The target is a WbqC family protein from a Bacteroidales bacterium. Its binding site combines helices and loops, with aromatic and other nonpolar side chains lying alongside several glutamates.

Target sequence: MSSKTILLSTAYLPPVPYMSALLSADKFFIEAHETYLKQTYRNRCVILSANGPLPLVIPVIKPKGNHTSITEVIIDYSTNWNRNHWRAIESAYRKSAYFDFIADMLMPFYQNRFYTLWELNNQLLMAILDFLESPVKIHFTSEYQKIAPEWVMDFRYTISPKAKMPVTGLPATLPYFQVFEFRFGFTPNLSVIDLLFNEGLMARETLRIKDKG

The starting design is a helical minibinder of 69 residues: SLPERYKRYFDTAKDLVEEGLLDSVDEEEGKEFKKNPQKFNEFQIRVVKRLSKKYSPMEVMRLLARGKR

All structures and binding effects here are predictions drawn from computer models of the interface, not measurements. Each design applies one or two swaps to the incumbent, meaning the best design so far. Swaps are always in the binder, and residues numbered above 69 always belong to the target.

Binder I45, in helix 3, rests against target A97, while R62, in helix 4, grazes target L201. Could you say whether I45→V with R62→F is a favourable change? No, it is predicted to be unfavourable, and the starting design stays. V45 still meets A97, but F62 finds no lasting partner. The shorter side chain at 45 or the lost charge at 62 could be responsible, and this design cannot separate them.

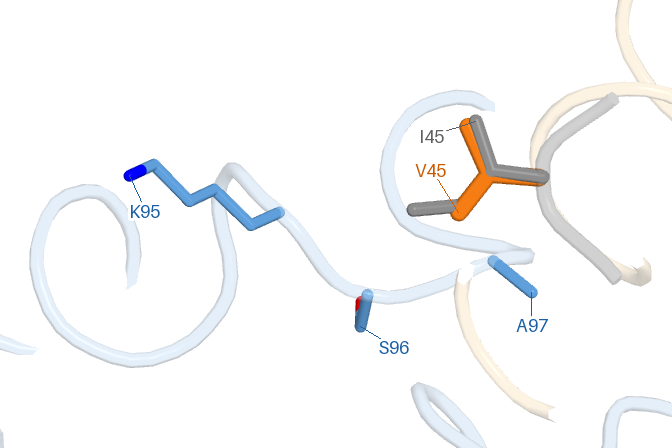
The I45→V swap near target K95, S96 and A97, with the old side chain gray, the new one orange and target residues blue. Dashes in these pictures mark polar contacts in a single prediction; the description keeps to bonds found in a majority of the models.

Binder V48, in helix 3, sits against the rings of target Y98 and F101. Is V48→M harmful or helpful? Harmful, according to the prediction. M48 keeps Y98 but loses F101, which suggests that compact, branched valine fits this aromatic pair better than a long, flexible chain does.

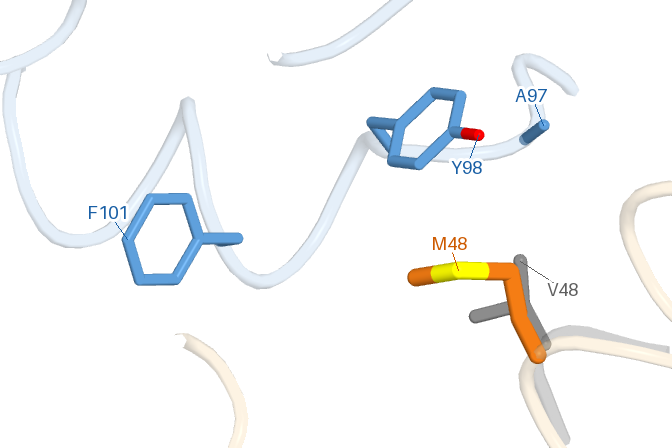
The V48→M swap with target A97, Y98 and F101.

Binder I45 offers target A97 a nonpolar surface. Is the I45→D variant predicted to strengthen or weaken binding? It is predicted to weaken it. D45 only brushes A97. Aspartate is shorter and charged, so it probably covers the alanine poorly and gets little in return for any water it gives up.

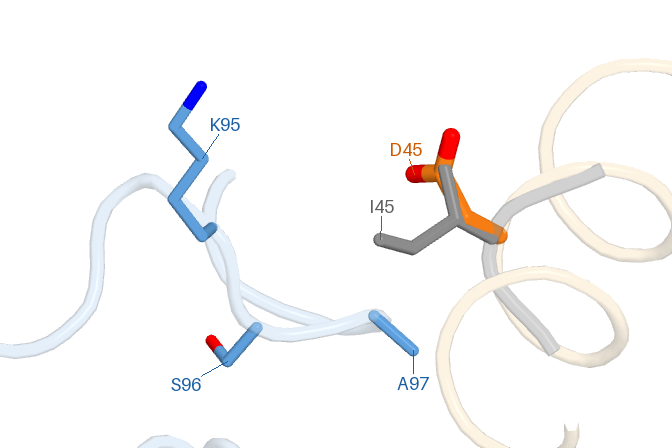
The I45→D swap with target K95, S96 and A97.

Binder P37, in helix 3, lies against target F177. True or false: P37→L strengthens binding? False; predicted binding gets much weaker. The variant cannot be placed on the target with confidence, so its contacts offer no explanation. Proline's rigid ring may shape this part of the helix in a way that leucine cannot.

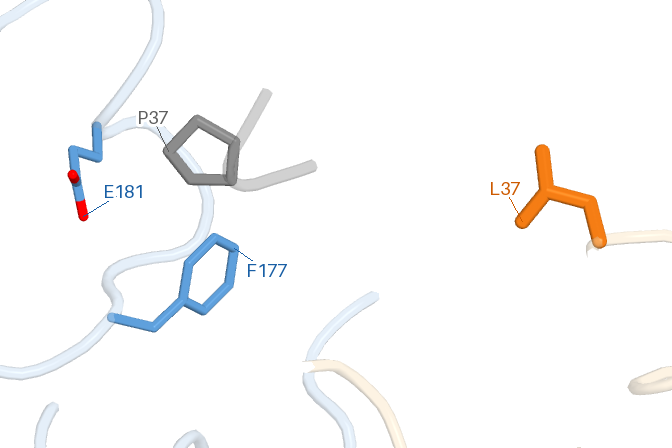
The P37→L swap with target F177 and E181, the variant overlaid on the earlier design's pose.

In helix 4, binder M61 nestles among target Y98, F101, F131 and L201, and binder A65 also touches L201. Would M61→Y with A65→M be a favourable change? No, the computed effect is unfavourable. Y61 keeps F131 and L201 and hydrogen-bonds to the F131 backbone, but loses Y98 and F101. M65 stays on L201, and binder K68 gains a salt bridge to target E205. The new polar contacts may not repay the lost aromatic packing, although neither swap can be blamed alone.

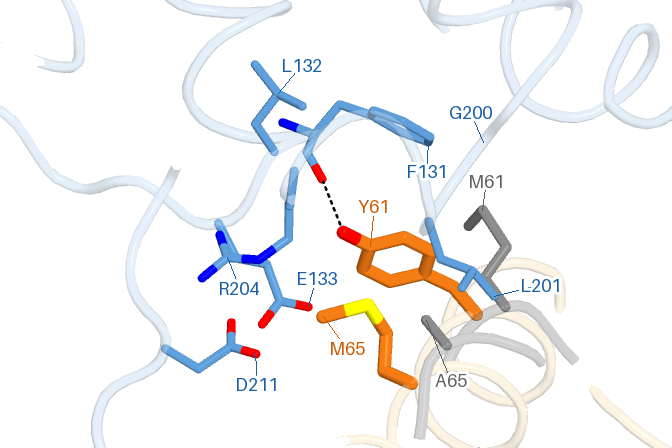
The M61→Y and A65→M swaps with target residues including F131, E133 and L201.

Binder R69, in the loop ending the chain, makes only glancing contact with target E133 and D211. Is R69→S harmful or helpful? Helpful, the prediction says, and this design becomes the incumbent. S69 has no persistent contact with the target, so the contacts do not explain the gain.

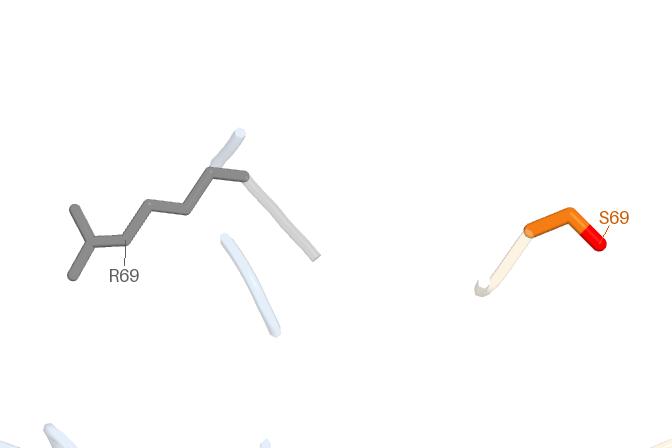
The R69→S swap, with the old binder overlaid on the new pose and no target residue near enough to draw.

Binder R5, in helix 1, forms a salt bridge with target E199 and a hydrogen bond with T206. Is R5→K predicted to strengthen or weaken binding? It is predicted to strengthen it, and K5 joins S69 in the incumbent. The lysine takes different partners, lying against target P175 and Y176 and pairing with E181. Binder Y6 now meets target F177 and hydrogen-bonds to E181, while binder R8 takes over E199. Binder L2 leaves Y176, and Q38 loses its hydrogen bond to the target V179 backbone. Since the charge is unchanged, the benefit probably comes from this wider rearrangement.

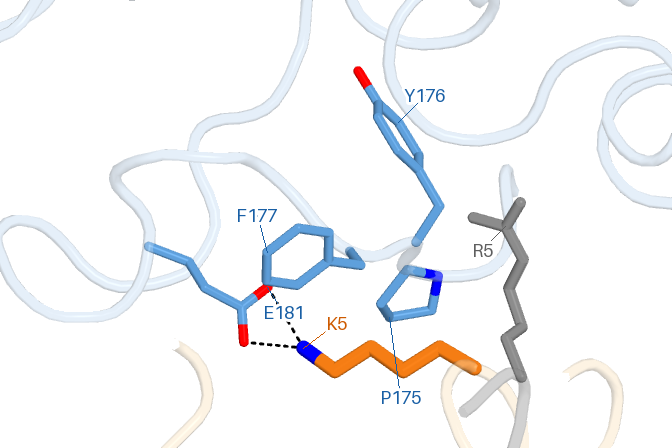
The R5→K swap with target P175, Y176, F177 and E181, the old binder overlaid on the new pose.

Binder Y55 lies in a loop and has no regular partner on the target. True or false: Y55→K strengthens binding? False; predicted binding is essentially unchanged, and the swap is not kept. K55 is similarly unengaged. Elsewhere, binder L2 settles against target P175 and Y176, K5 trades Y176 and E181 for a hydrogen bond to the P175 backbone, and Y6 leaves F177. Helix 1 can apparently adopt this alternative arrangement at little cost.

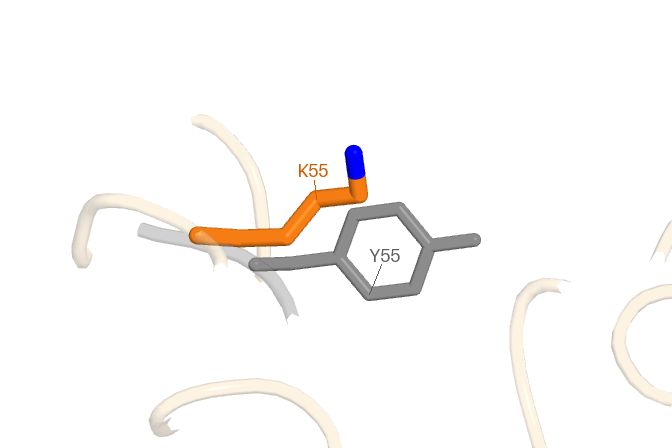
The Y55→K swap, with no target residue near enough to draw.

Binder T12, in helix 1, just reaches target M202. Could you say whether T12→I is favourable for binding? No, it is modelled as unfavourable. Although more hydrophobic, I12 makes no sustained contact with the target. Binder L2, K5 and Y6 shift just as they do with the neutral Y55→K, so the contacts give no clear reason for the loss.

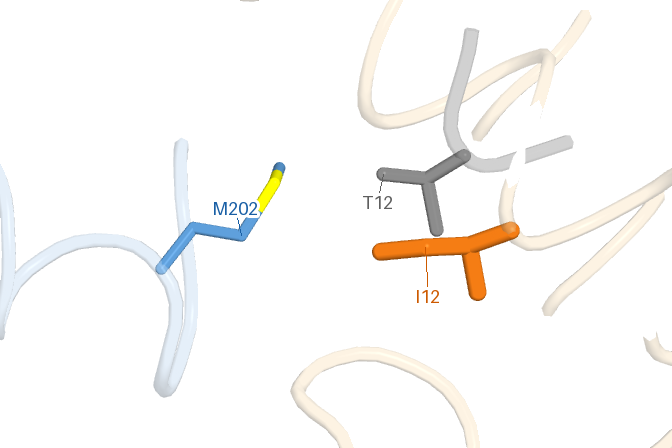
The T12→I swap with target M202.

In the incumbent, Q44 of helix 3 touches target A97 and hydrogen-bonds to the backbone of N198. Is Q44→F harmful or helpful? Very harmful, by the prediction. F44 keeps A97 and adds target Y98, but its ring cannot make the hydrogen bond. Binder K5 and Y6 both lose target E181, K5 turns to E199 and the P175 backbone, and L2 replaces it on Y176. A likely reading is that the bulky ring removes a polar anchor and disturbs how the binder sits.

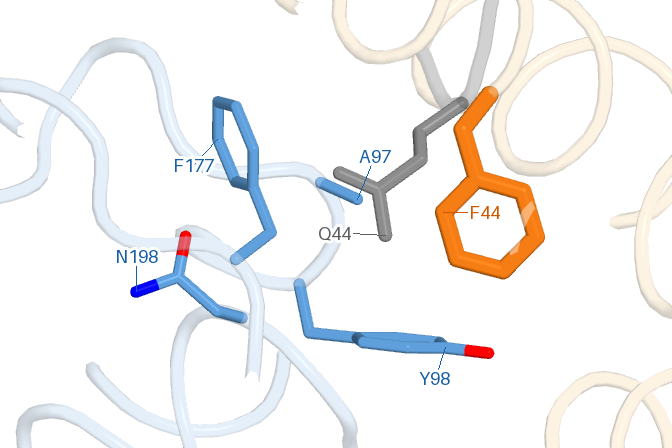
The Q44→F swap with target A97, Y98, F177 and N198.

Binder Y9, in helix 1, leans on target M202, while V47, in helix 3, has no consistent contact with the target. Is Y9→F with V47→T predicted to strengthen or weaken binding? It is predicted to strengthen it, and both swaps enter the incumbent. F9 stays on M202, T47 remains unengaged, and binder A65 now reaches M202 too. A ring without its hydroxyl may suit the nonpolar methionine better, but an indirect effect of T47 is also possible.

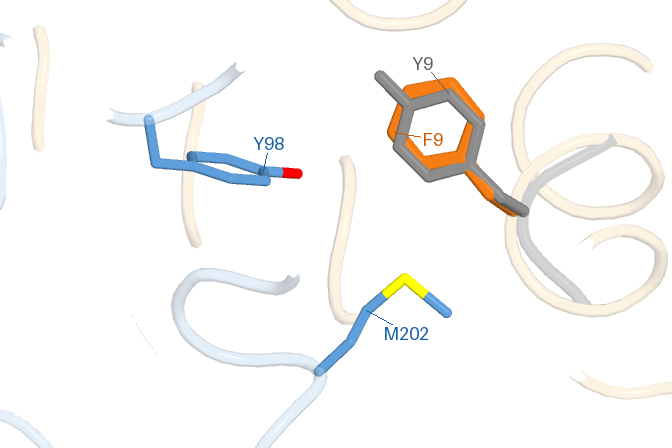
The Y9→F swap with target Y98 and M202.

Binder R8, in helix 1, forms salt bridges with target E199 and E205, lies along M202 and hydrogen-bonds to T206. True or false: R8→N strengthens binding? False; computed binding gets weaker. N8 holds none of these partners, although binder P37 regains target F177. Asparagine probably lacks both the reach and the charge to engage the glutamates.

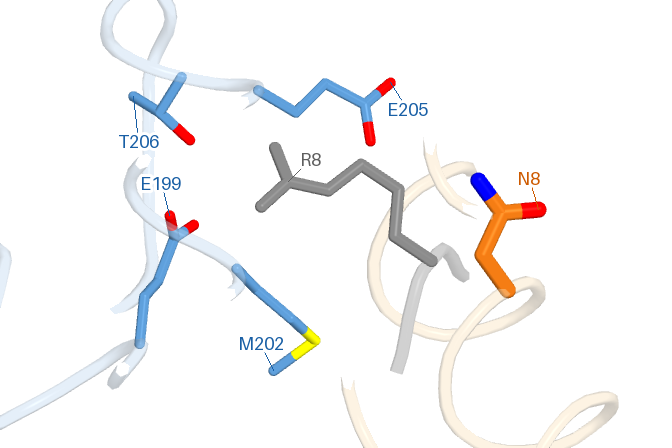
The R8→N swap with target E199, M202, E205 and T206.

With binder R8 still spanning target E199, M202, E205 and T206, would R8→P be a favourable change? No, it is expected to be unfavourable. P8 retains only M202, while binder K5 gains target P175 and I45 loses A97. Nonpolar contact alone seems a poor substitute for arginine's polar network, and proline may also strain the helix.

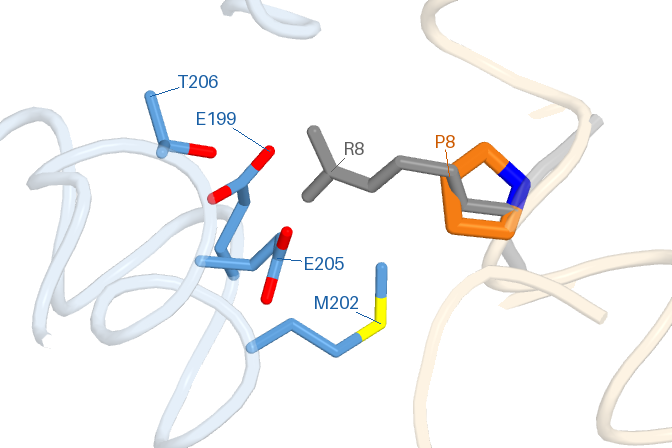
The R8→P swap with target E199, M202, E205 and T206.

Binder M58, in helix 4, skims target E133. Is M58→A harmful or helpful? Neither, apparently: predicted binding stays about the same, and the incumbent keeps M58. A58 has no stable contact with the target, suggesting that the methionine's light touch contributes little.

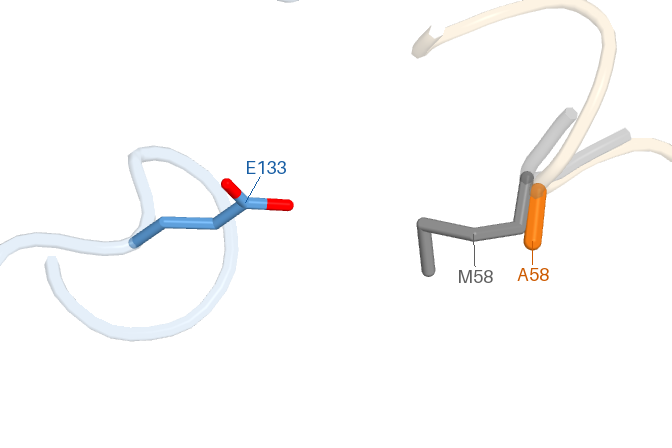
The M58→A swap with target E133.

Binder R8 engages target E199, M202, E205 and T206, whereas S52, in helix 3, only grazes F101. Is R8→S with S52→A predicted to strengthen or weaken binding? It is predicted to weaken it. Neither new residue keeps hold of the target, and binder L2, K5 and Y6 take the alternative arrangement seen with Y55→K. Losing the arginine is the likeliest cause, given the single swaps at position 8, though S52→A may contribute.

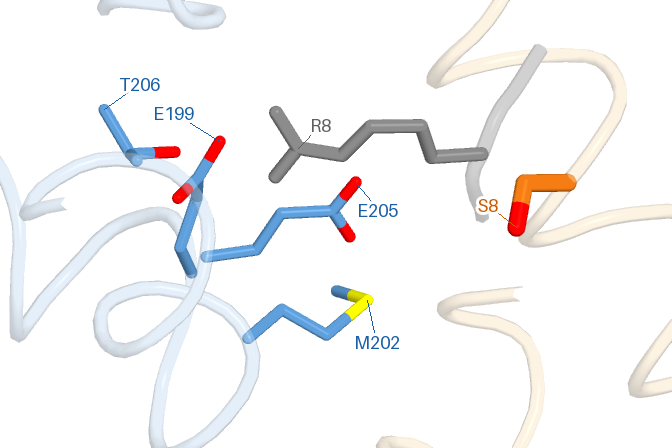
The R8→S swap with target E199, M202, E205 and T206.

The best design overall carries R5→K, Y9→F, V47→T and R69→S. Its interface is modelled with confidence, and it is predicted to bind far better than the starting design.

Final sequence: SLPEKYKRFFDTAKDLVEEGLLDSVDEEEGKEFKKNPQKFNEFQIRTVKRLSKKYSPMEVMRLLARGKS

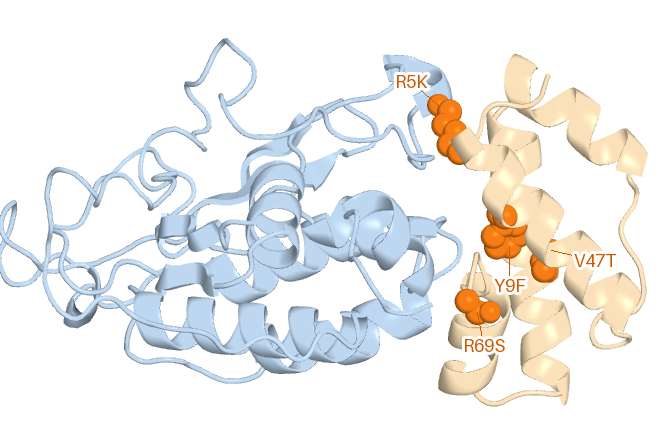
The whole final complex, with the target pale blue, the binder pale orange and side chains that differ from the start shown as orange spheres.

In binder helix 1, the predictions favour positive side chains facing the target's glutamates. Arginine at 8 links target E199, E205, M202 and T206, and every design replacing it fares worse. Lysine is preferred to arginine at 5, where it works with binder Y6 around target Y176, F177 and E181. An aromatic ring at 9 covers target M202, although phenylalanine's advantage is seen only together with T47.

In helices 3 and 4, the predictions favour closely fitted nonpolar side chains: isoleucine at 45 on target A97, valine at 48 on Y98 and F101, and probably methionine at 61 among Y98, F101, F131 and L201. Proline at 37 and glutamine at 44, which hydrogen-bonds to the target backbone, look especially worth keeping, since replacing them brings the largest predicted losses. Positions 55 and 58 tolerate the swaps tried, and serine is preferred to arginine at 69. The predictions argue against an acid at 45, a longer chain at 48, a short or uncharged residue at 8, and extra hydrophobic bulk at 12, 37 or 44.